# Reading a minibinder interface on a SnoaL-like domain-containing protein

The surface this minibinder covers on its target, a SnoaL-like domain-containing protein from Actinomycetota, is made of short helical stretches and neighbouring loops. It mixes nonpolar side chains with charged and polar ones. The binder has 63 residues and meets this surface mainly through its second helix and the loop that follows.

Target sequence: MDDRVRVVLDVIQAVQDRDAETLDRLYHDDLEFREPPSLPYGGDLEGKAVLQEQLESDPQRTWLGTWGPLQPTEAERRFDPRVVAVNGDEVVVKYWMRGVGPDGERFESEVLGLYEVRDGKFARAQMFHFDTAAMVEFLNRAR

Starting binder sequence: MNEYEKTVKELKKSEDLEASKDYLNLMVIKMQVANPYDLEDIAQIFKAIKKLKKLVKKLEAQQ

The predicted pose of the binder on its target:
Amino acid sequence: MDDRVRVVLDVIQAVQDRDAETLDRLYHDDLEFREPPSLPYGGDLEGKAVLQEQLESDPQRTWLGTWGPLQPTEAERRFDPRVVAVNGDEVVVKYWMRGVGPDGERFESEVLGLYEVRDGKFARAQMFHFDTAAMVEFLNRAR
Amino acid sequence: MNEYEKTVKELKKSEDLEASKDYLNLMVIKMQVANPYDLEDIAQIFKAIKKLKKLVKKLEAQQ
């Protein structure tokens, strides 16, 4: 297994396992997140300090504030990652985002993550959703 | 006293800016992946983040 692929899969597993210590070890100092702008947590986020700034500005608009109340049970929570492309420092992984609304409505959507590894660390994540409009509609109904 | 509170107290005593920045970063990552149904843990992480931000700002002003 390519070492860059291993870093990416280890990060996805650590997110699934809620393993902050592993993430801290694997995250590059220049870590960048790019989320779809139509989502509450959307935009370009650069550097580890940006996670801190997002928490300050509007904690309800963070990923945790948005999807936290809508998570399946811990036993059902899984991403089912599959590597679909590798090109140099970039790795593309397909996985599943799952949610459960307050009335029990289930949501599932395919996600592609375009990830970059630099210096043996997870340096960039750009997220693409199969149907961002359906995702926004689910979030609006779940309010 | 929980582990977050103990570590923040130690950092306040040591006044180690780099260690305080490192622990702040770890707590932010811990919030990113927190179990949303563990409301007590989330509250304690958030409290620690607030104290660490204040501490880091204070220590940076002393340099």

In the starting design, binder L26, I29, K30 and V33 gather around target A20. Binder V28 and M31 lie against target leucines, while the binder loop, A34 to Y37, reaches from target R18 to Q71.

Nothing here is measured in the laboratory: both the structures and the effects on binding are computational predictions. Each trial makes one or more replacements in the current lead, the best design so far, and is judged against it.

## Trial 1: I29F

Binder I29, on the second helix, rests among target A20, L23, D24 and Y27. Phenylalanine here is predicted to destabilize the complex greatly, so the starting design remains the current lead. The variant cannot be placed reliably on the target, which leaves its contacts unknown. A rigid aromatic ring may be too large for the space isoleucine fills.

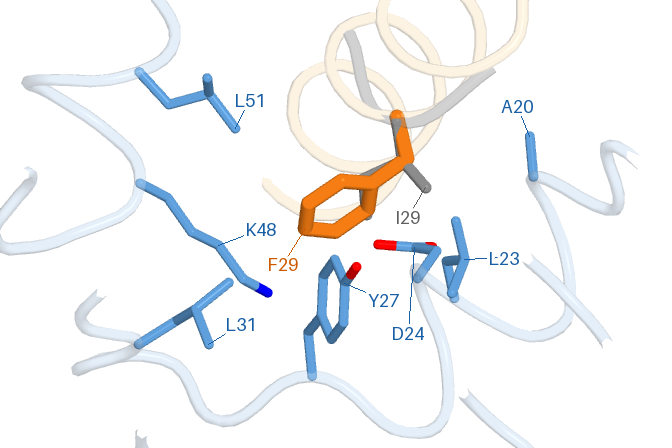
Binder I29F, with the old side chain in gray, the new one in orange, and target residues including A20, L23, D24 and Y27 in blue. Each close-up shows one of several predicted models, with close polar atoms joined by dashes; the text goes by what most predictions agree on, which may be fewer bonds.

## Trial 2: I49V

On the binder's third helix, I49 only grazes target L55. Shortening it to valine leaves predicted stability about the same, and the replacement is not kept. V49 has no consistent target contact, while binder N25 gains a hydrogen bond to target Q52. The original contact probably contributes little.

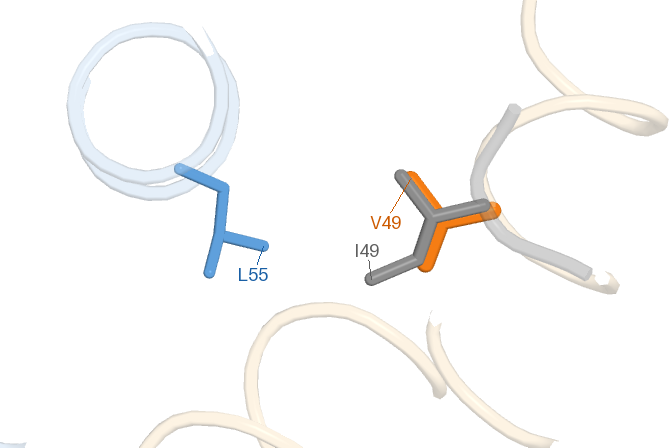
Binder I49V beside target L55.

## Trial 3: L26Y

Binder L26 lies on the second helix against target A20, E21 and D24. With tyrosine, the complex is predicted to be about as stable as before, and leucine stays. Y26 covers the same residues, although binder P36 loses contact with target Q71. The ring seems an adequate substitute for leucine's nonpolar surface.

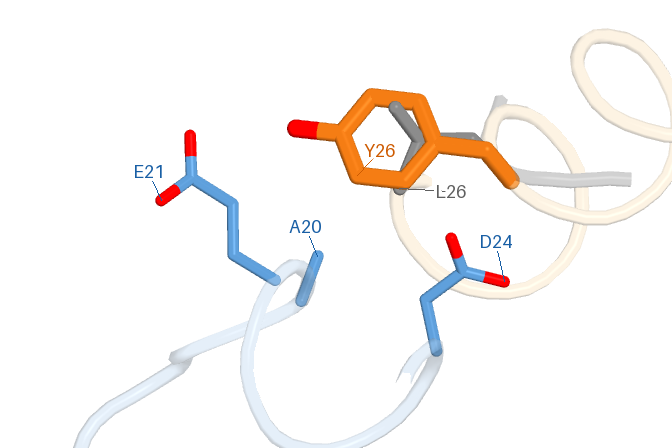
Binder L26Y with target A20, E21 and D24.

## Trial 4: Y37P

In the binder loop, Y37 hydrogen-bonds to the backbone of target Q71. Proline is predicted to destabilize the complex and is set aside. P37 makes no lasting contact, and its neighbour P36 also parts from target Q71. These losses may contribute, as may the restriction that consecutive prolines place on the loop's shape.

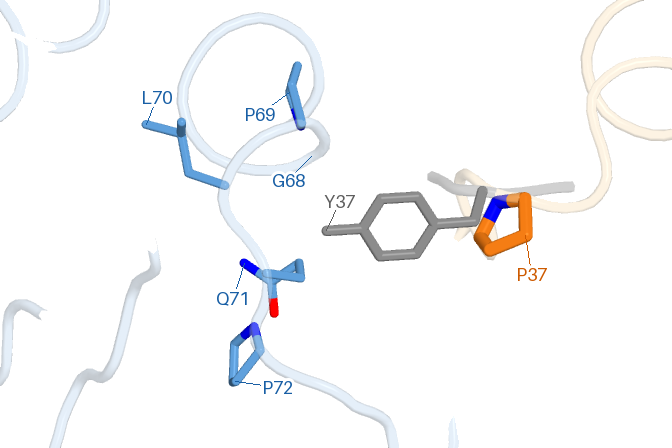
Binder Y37P near the target stretch from G68 to P72.

## Trial 5: N35L + Y37H

Both replacements fall in the binder loop, where N35 leans on target R18 and Y37 bonds to the target Q71 backbone. A large destabilization is predicted, and neither is kept. L35 still touches target R18, but H37 finds no steady partner. Binder N25, V33 and P36 also lose their respective contacts with target K48, V15 and Q71. Such scattered losses suggest a shift in how the binder sits, though the trial cannot assign it to either replacement.

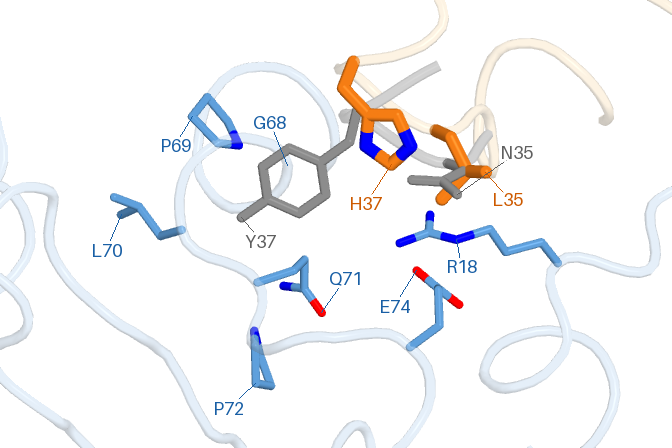
Binder N35L + Y37H with target R18, G68 to P72, and E74.

## Trial 6: L26Q

Glutamine offers a polar side chain of similar size to binder L26, which covers target A20, E21 and D24. It is predicted to destabilize the complex strongly, so L26 remains. Q26 merely brushes target D24, and binder V33 loses target V15. Since tyrosine is tolerated here, the position seems to need a broad nonpolar face more than one exact shape.

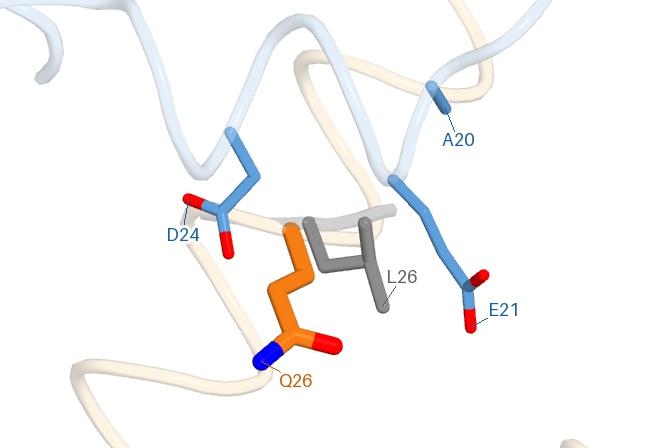
Binder L26Q with target A20, E21 and D24.

## Trial 7: N35I + K53E

Binder N35 touches target R18 from the loop. Binder K53, on the third helix, lies against target Q52 and forms a salt bridge with E56. The pair of replacements is predicted to be severely destabilizing and is dropped. No trustworthy bound arrangement emerges. Glutamate could repel target E56, and branched isoleucine could strain the loop, but their effects are not separated.

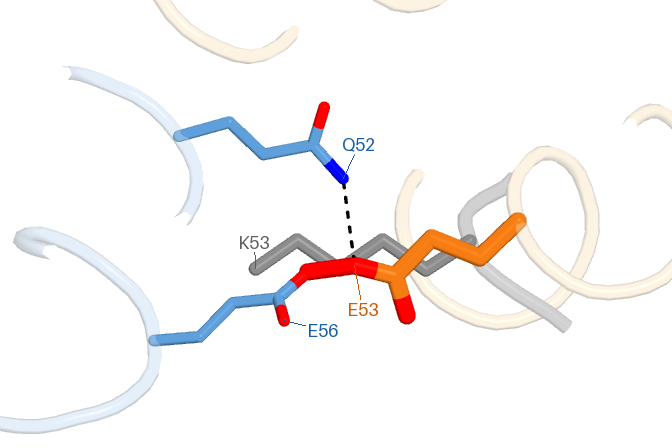
Binder K53E with target Q52 and E56.

## Trial 8: N25R

Binder N25, on the second helix, sits against target K48. Arginine is predicted to stabilize the complex, and this variant becomes the current lead. R25 forms salt bridges with target D24 and D29 and hydrogen-bonds to the backbone of target D24 and Y27. The likely advantage is reach combined with charge: arginine's long side chain ends in a positive group that can donate hydrogen bonds to acidic side chains and backbone carbonyls at once.

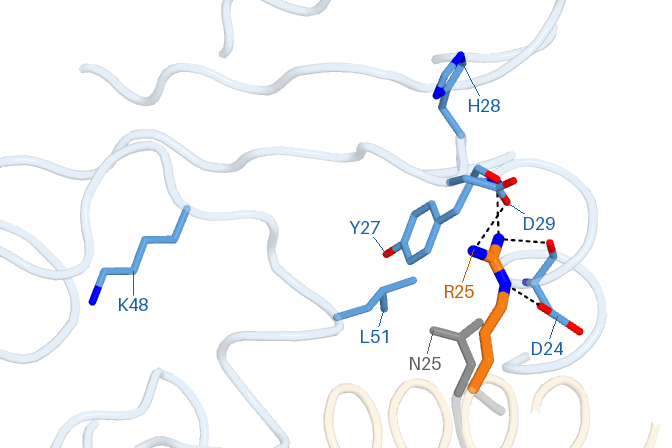
Binder N25R with target D24, Y27, H28, D29, K48 and L51.

## Trial 9: K30Y

Binder K30 contacts target A20 from the second helix. Tyrosine brings a large predicted destabilization and is not adopted. Y30 keeps that contact and adds a hydrogen bond to target E21, while binder Y37 stops packing against target Q71. These changes do not readily explain so large an effect. Lysine's positive charge may be useful near target E21 and D24, even without a salt bridge.

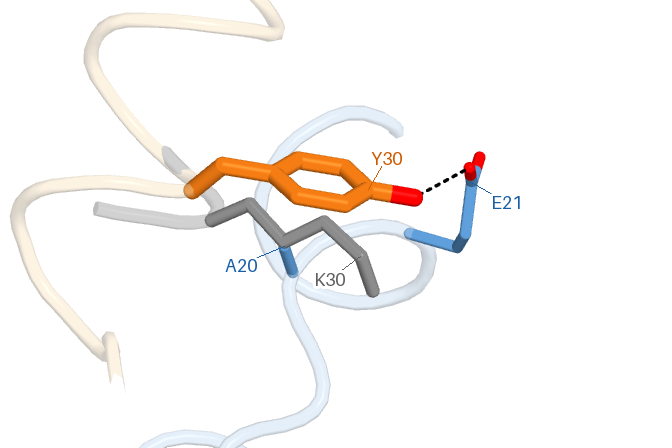
Binder K30Y with target A20 and E21.

## Trial 10: Y37H + K50E

In the current lead, binder Y37 rests against target Q71 and bonds to its backbone. Binder K50, on the third helix, has no regular target partner. Together the replacements are predicted to stabilize the complex, and both join N25R in the current lead.

H37 only skims target G68, P69, Q71 and P72, and E50 makes no steady contact, so the contacts leave the gain unexplained. Neither replacement can take the credit alone. The hydrogen bond from Y37 does appear dispensable here. The contrast with trial 5 casts suspicion on N35L, although those designs also differ at binder positions 25 and 50.

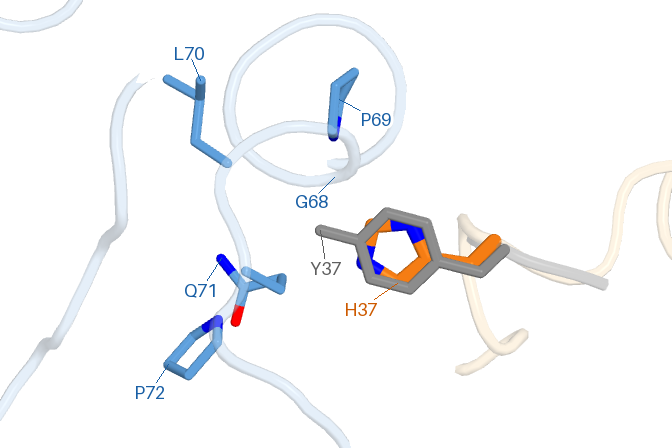
Binder Y37H beside target G68, P69, L70, Q71 and P72.

## Trial 11: V28L + M31L

On the second helix, binder V28 now meets target L51 and Q54, and binder M31 meets target L64. Placing leucine at both positions is predicted to destabilize the complex, and the current lead stands. L28 contacts target Q52 instead, and L31 hardly reaches L64. Binder R25 also loses its hydrogen bonds to the target backbone and its salt bridge to D29. Changing the shape of these nonpolar side chains may nudge the helix enough to disturb nearby polar contacts.

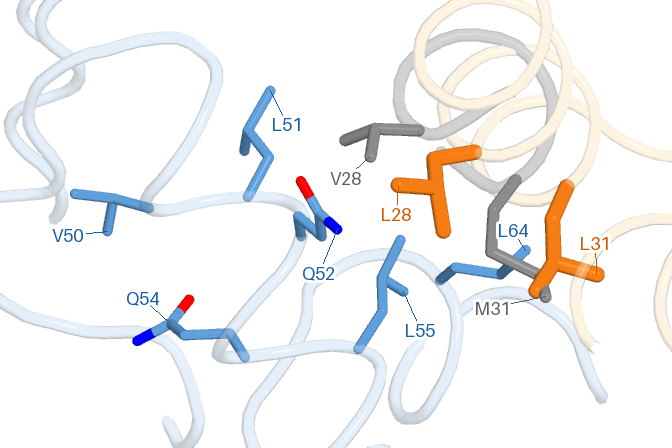
Binder V28L + M31L with target residues including L51, Q52, Q54 and L64.

## Trial 12: E18K

Binder E18 lies early in the second helix, without a consistent target contact. Reversing its charge has little predicted effect on the complex, and glutamate is retained. K18 likewise finds no partner, probably because it is too far from the interface.

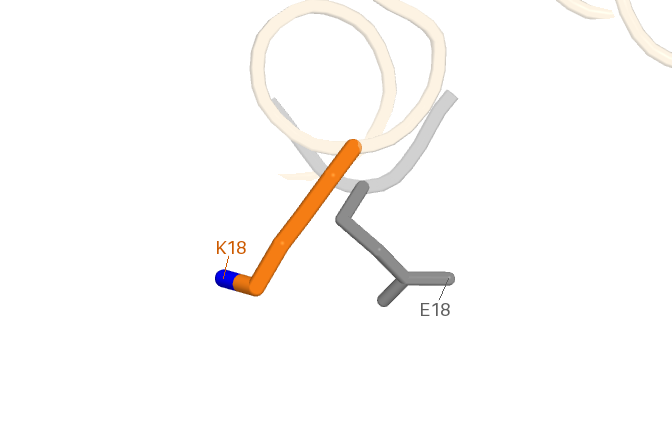
Binder E18K, with no target residue close enough to draw.

## Trial 13: K30Y

This replacement is now made in a current lead carrying H37 and E50, where binder K30 still touches target A20. Once again it is predicted to destabilize the complex greatly, and lysine stays. Y30 contacts target A20 and hydrogen-bonds to E21, this time with no losses elsewhere. The penalty therefore seems to belong to position 30 itself, perhaps through lost charge or flexibility. An added hydrogen bond does not guarantee a better design.

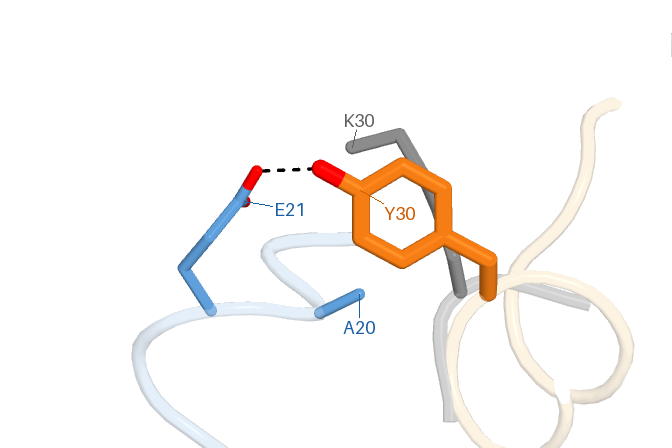
Binder K30Y next to target A20 and E21.

## Trial 14: K30Y + M31L

These neighbours on the binder's second helix face different target residues: K30 touches A20, and M31 touches L64. The prediction is a much less stable complex, and both replacements are discarded. The binder's placement is too uncertain to read contacts from. K30Y alone carries a large penalty and could account for the result, while the share due to M31L remains unknown.

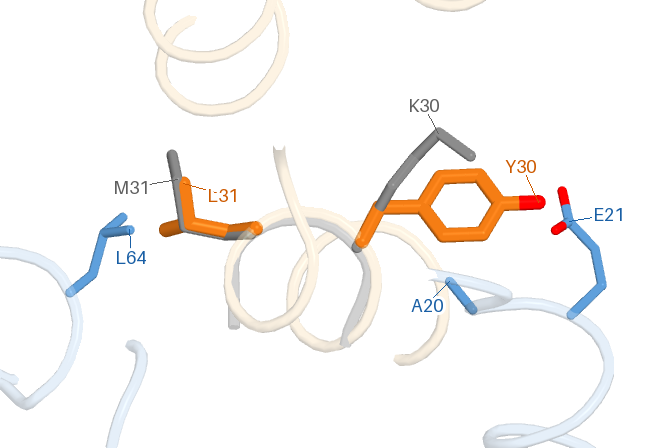
Binder K30Y + M31L, laid onto the earlier design's pose, with target A20, E21 and L64.

## Trial 15: K54A

Binder K54, on the third helix, makes no sustained contact with the target. Trimming it to alanine is predicted to leave stability essentially unchanged, and the replacement is not carried forward. A54 does not engage the target either, suggesting that this side chain matters little to the interface.

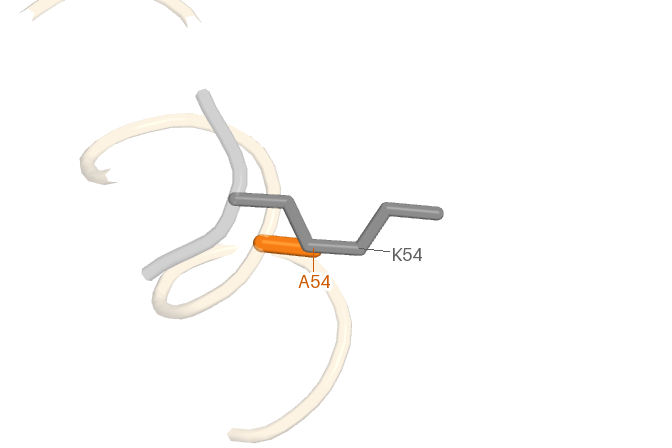
Binder K54A, with no target residue near enough to show.

## Trial 16: A19G + F46R

Neither binder A19, on the second helix, nor F46, on the third, holds a steady target contact. Predicted stability hardly moves when both are replaced, so the current lead is retained. G19 and R46 also lack target partners, which probably explains the result. Glycine generally weakens helices, however, and a neutral outcome for the complex does not establish that the binder folds equally well.

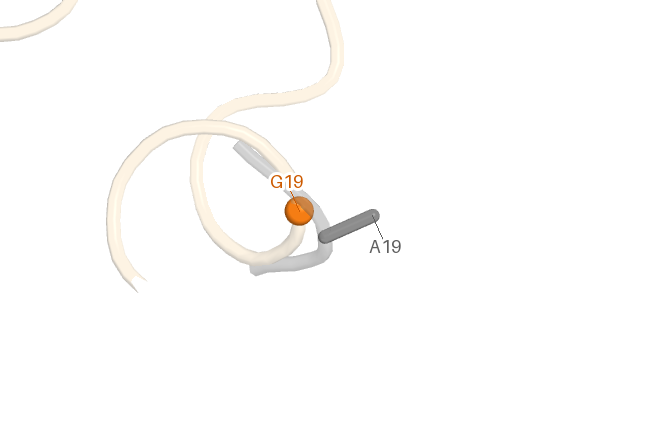
Binder A19G, with no target residue within drawing range.

## The resulting design

The best design overall comes from trial 10 and carries N25R + Y37H + K50E. Together these replacements are predicted to stabilize the complex greatly relative to the start, and the interface is modelled with confidence.

Final binder sequence: MNEYEKTVKELKKSEDLEASKDYLRLMVIKMQVANPHDLEDIAQIFKAIEKLKKLVKKLEAQQ

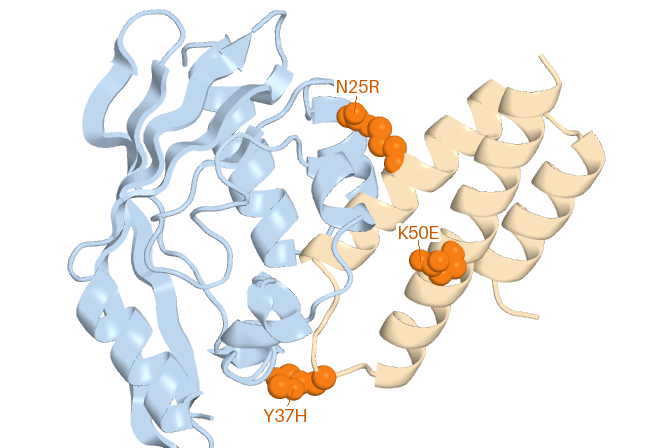
The whole final complex, with the target in pale blue, the binder in pale orange, and the side chains changed by N25R + Y37H + K50E as orange spheres.

## What this target wants from a binder

The predictions favor a helix that packs nonpolar side chains around target A20 and L23 and brings positive charge to the acidic residues nearby. Arginine at binder position 25, reaching target D24 and D29, is the only gain traced to a single replacement. Position 26 accepts leucine or tyrosine but fares badly with glutamine. Position 29 favors isoleucine over phenylalanine, and position 30 favors lysine over tyrosine. Binder V28 and M31, against target L51 and L64, do better than a pair of leucines.

Further along, binder Q32 hydrogen-bonds to the backbone of target V50, and the backbones of binder V33 and A34 bond to target R18. Binder P36 rests on target G68 and Q71. These four positions are untested, so their preferences remain open. Keeping the small, polar N35 is prudent, since both variants with a nonpolar residue there fare badly, though each carries a second replacement. At position 37, the predictions favor histidine together with E50 and disfavor proline.

Reversing the charge of binder K53 near target E56 is also suspect, though not tested alone. The replacements tried at binder positions 18, 19, 46, 49 and 54, which have little or no target contact, make little difference to predicted stability.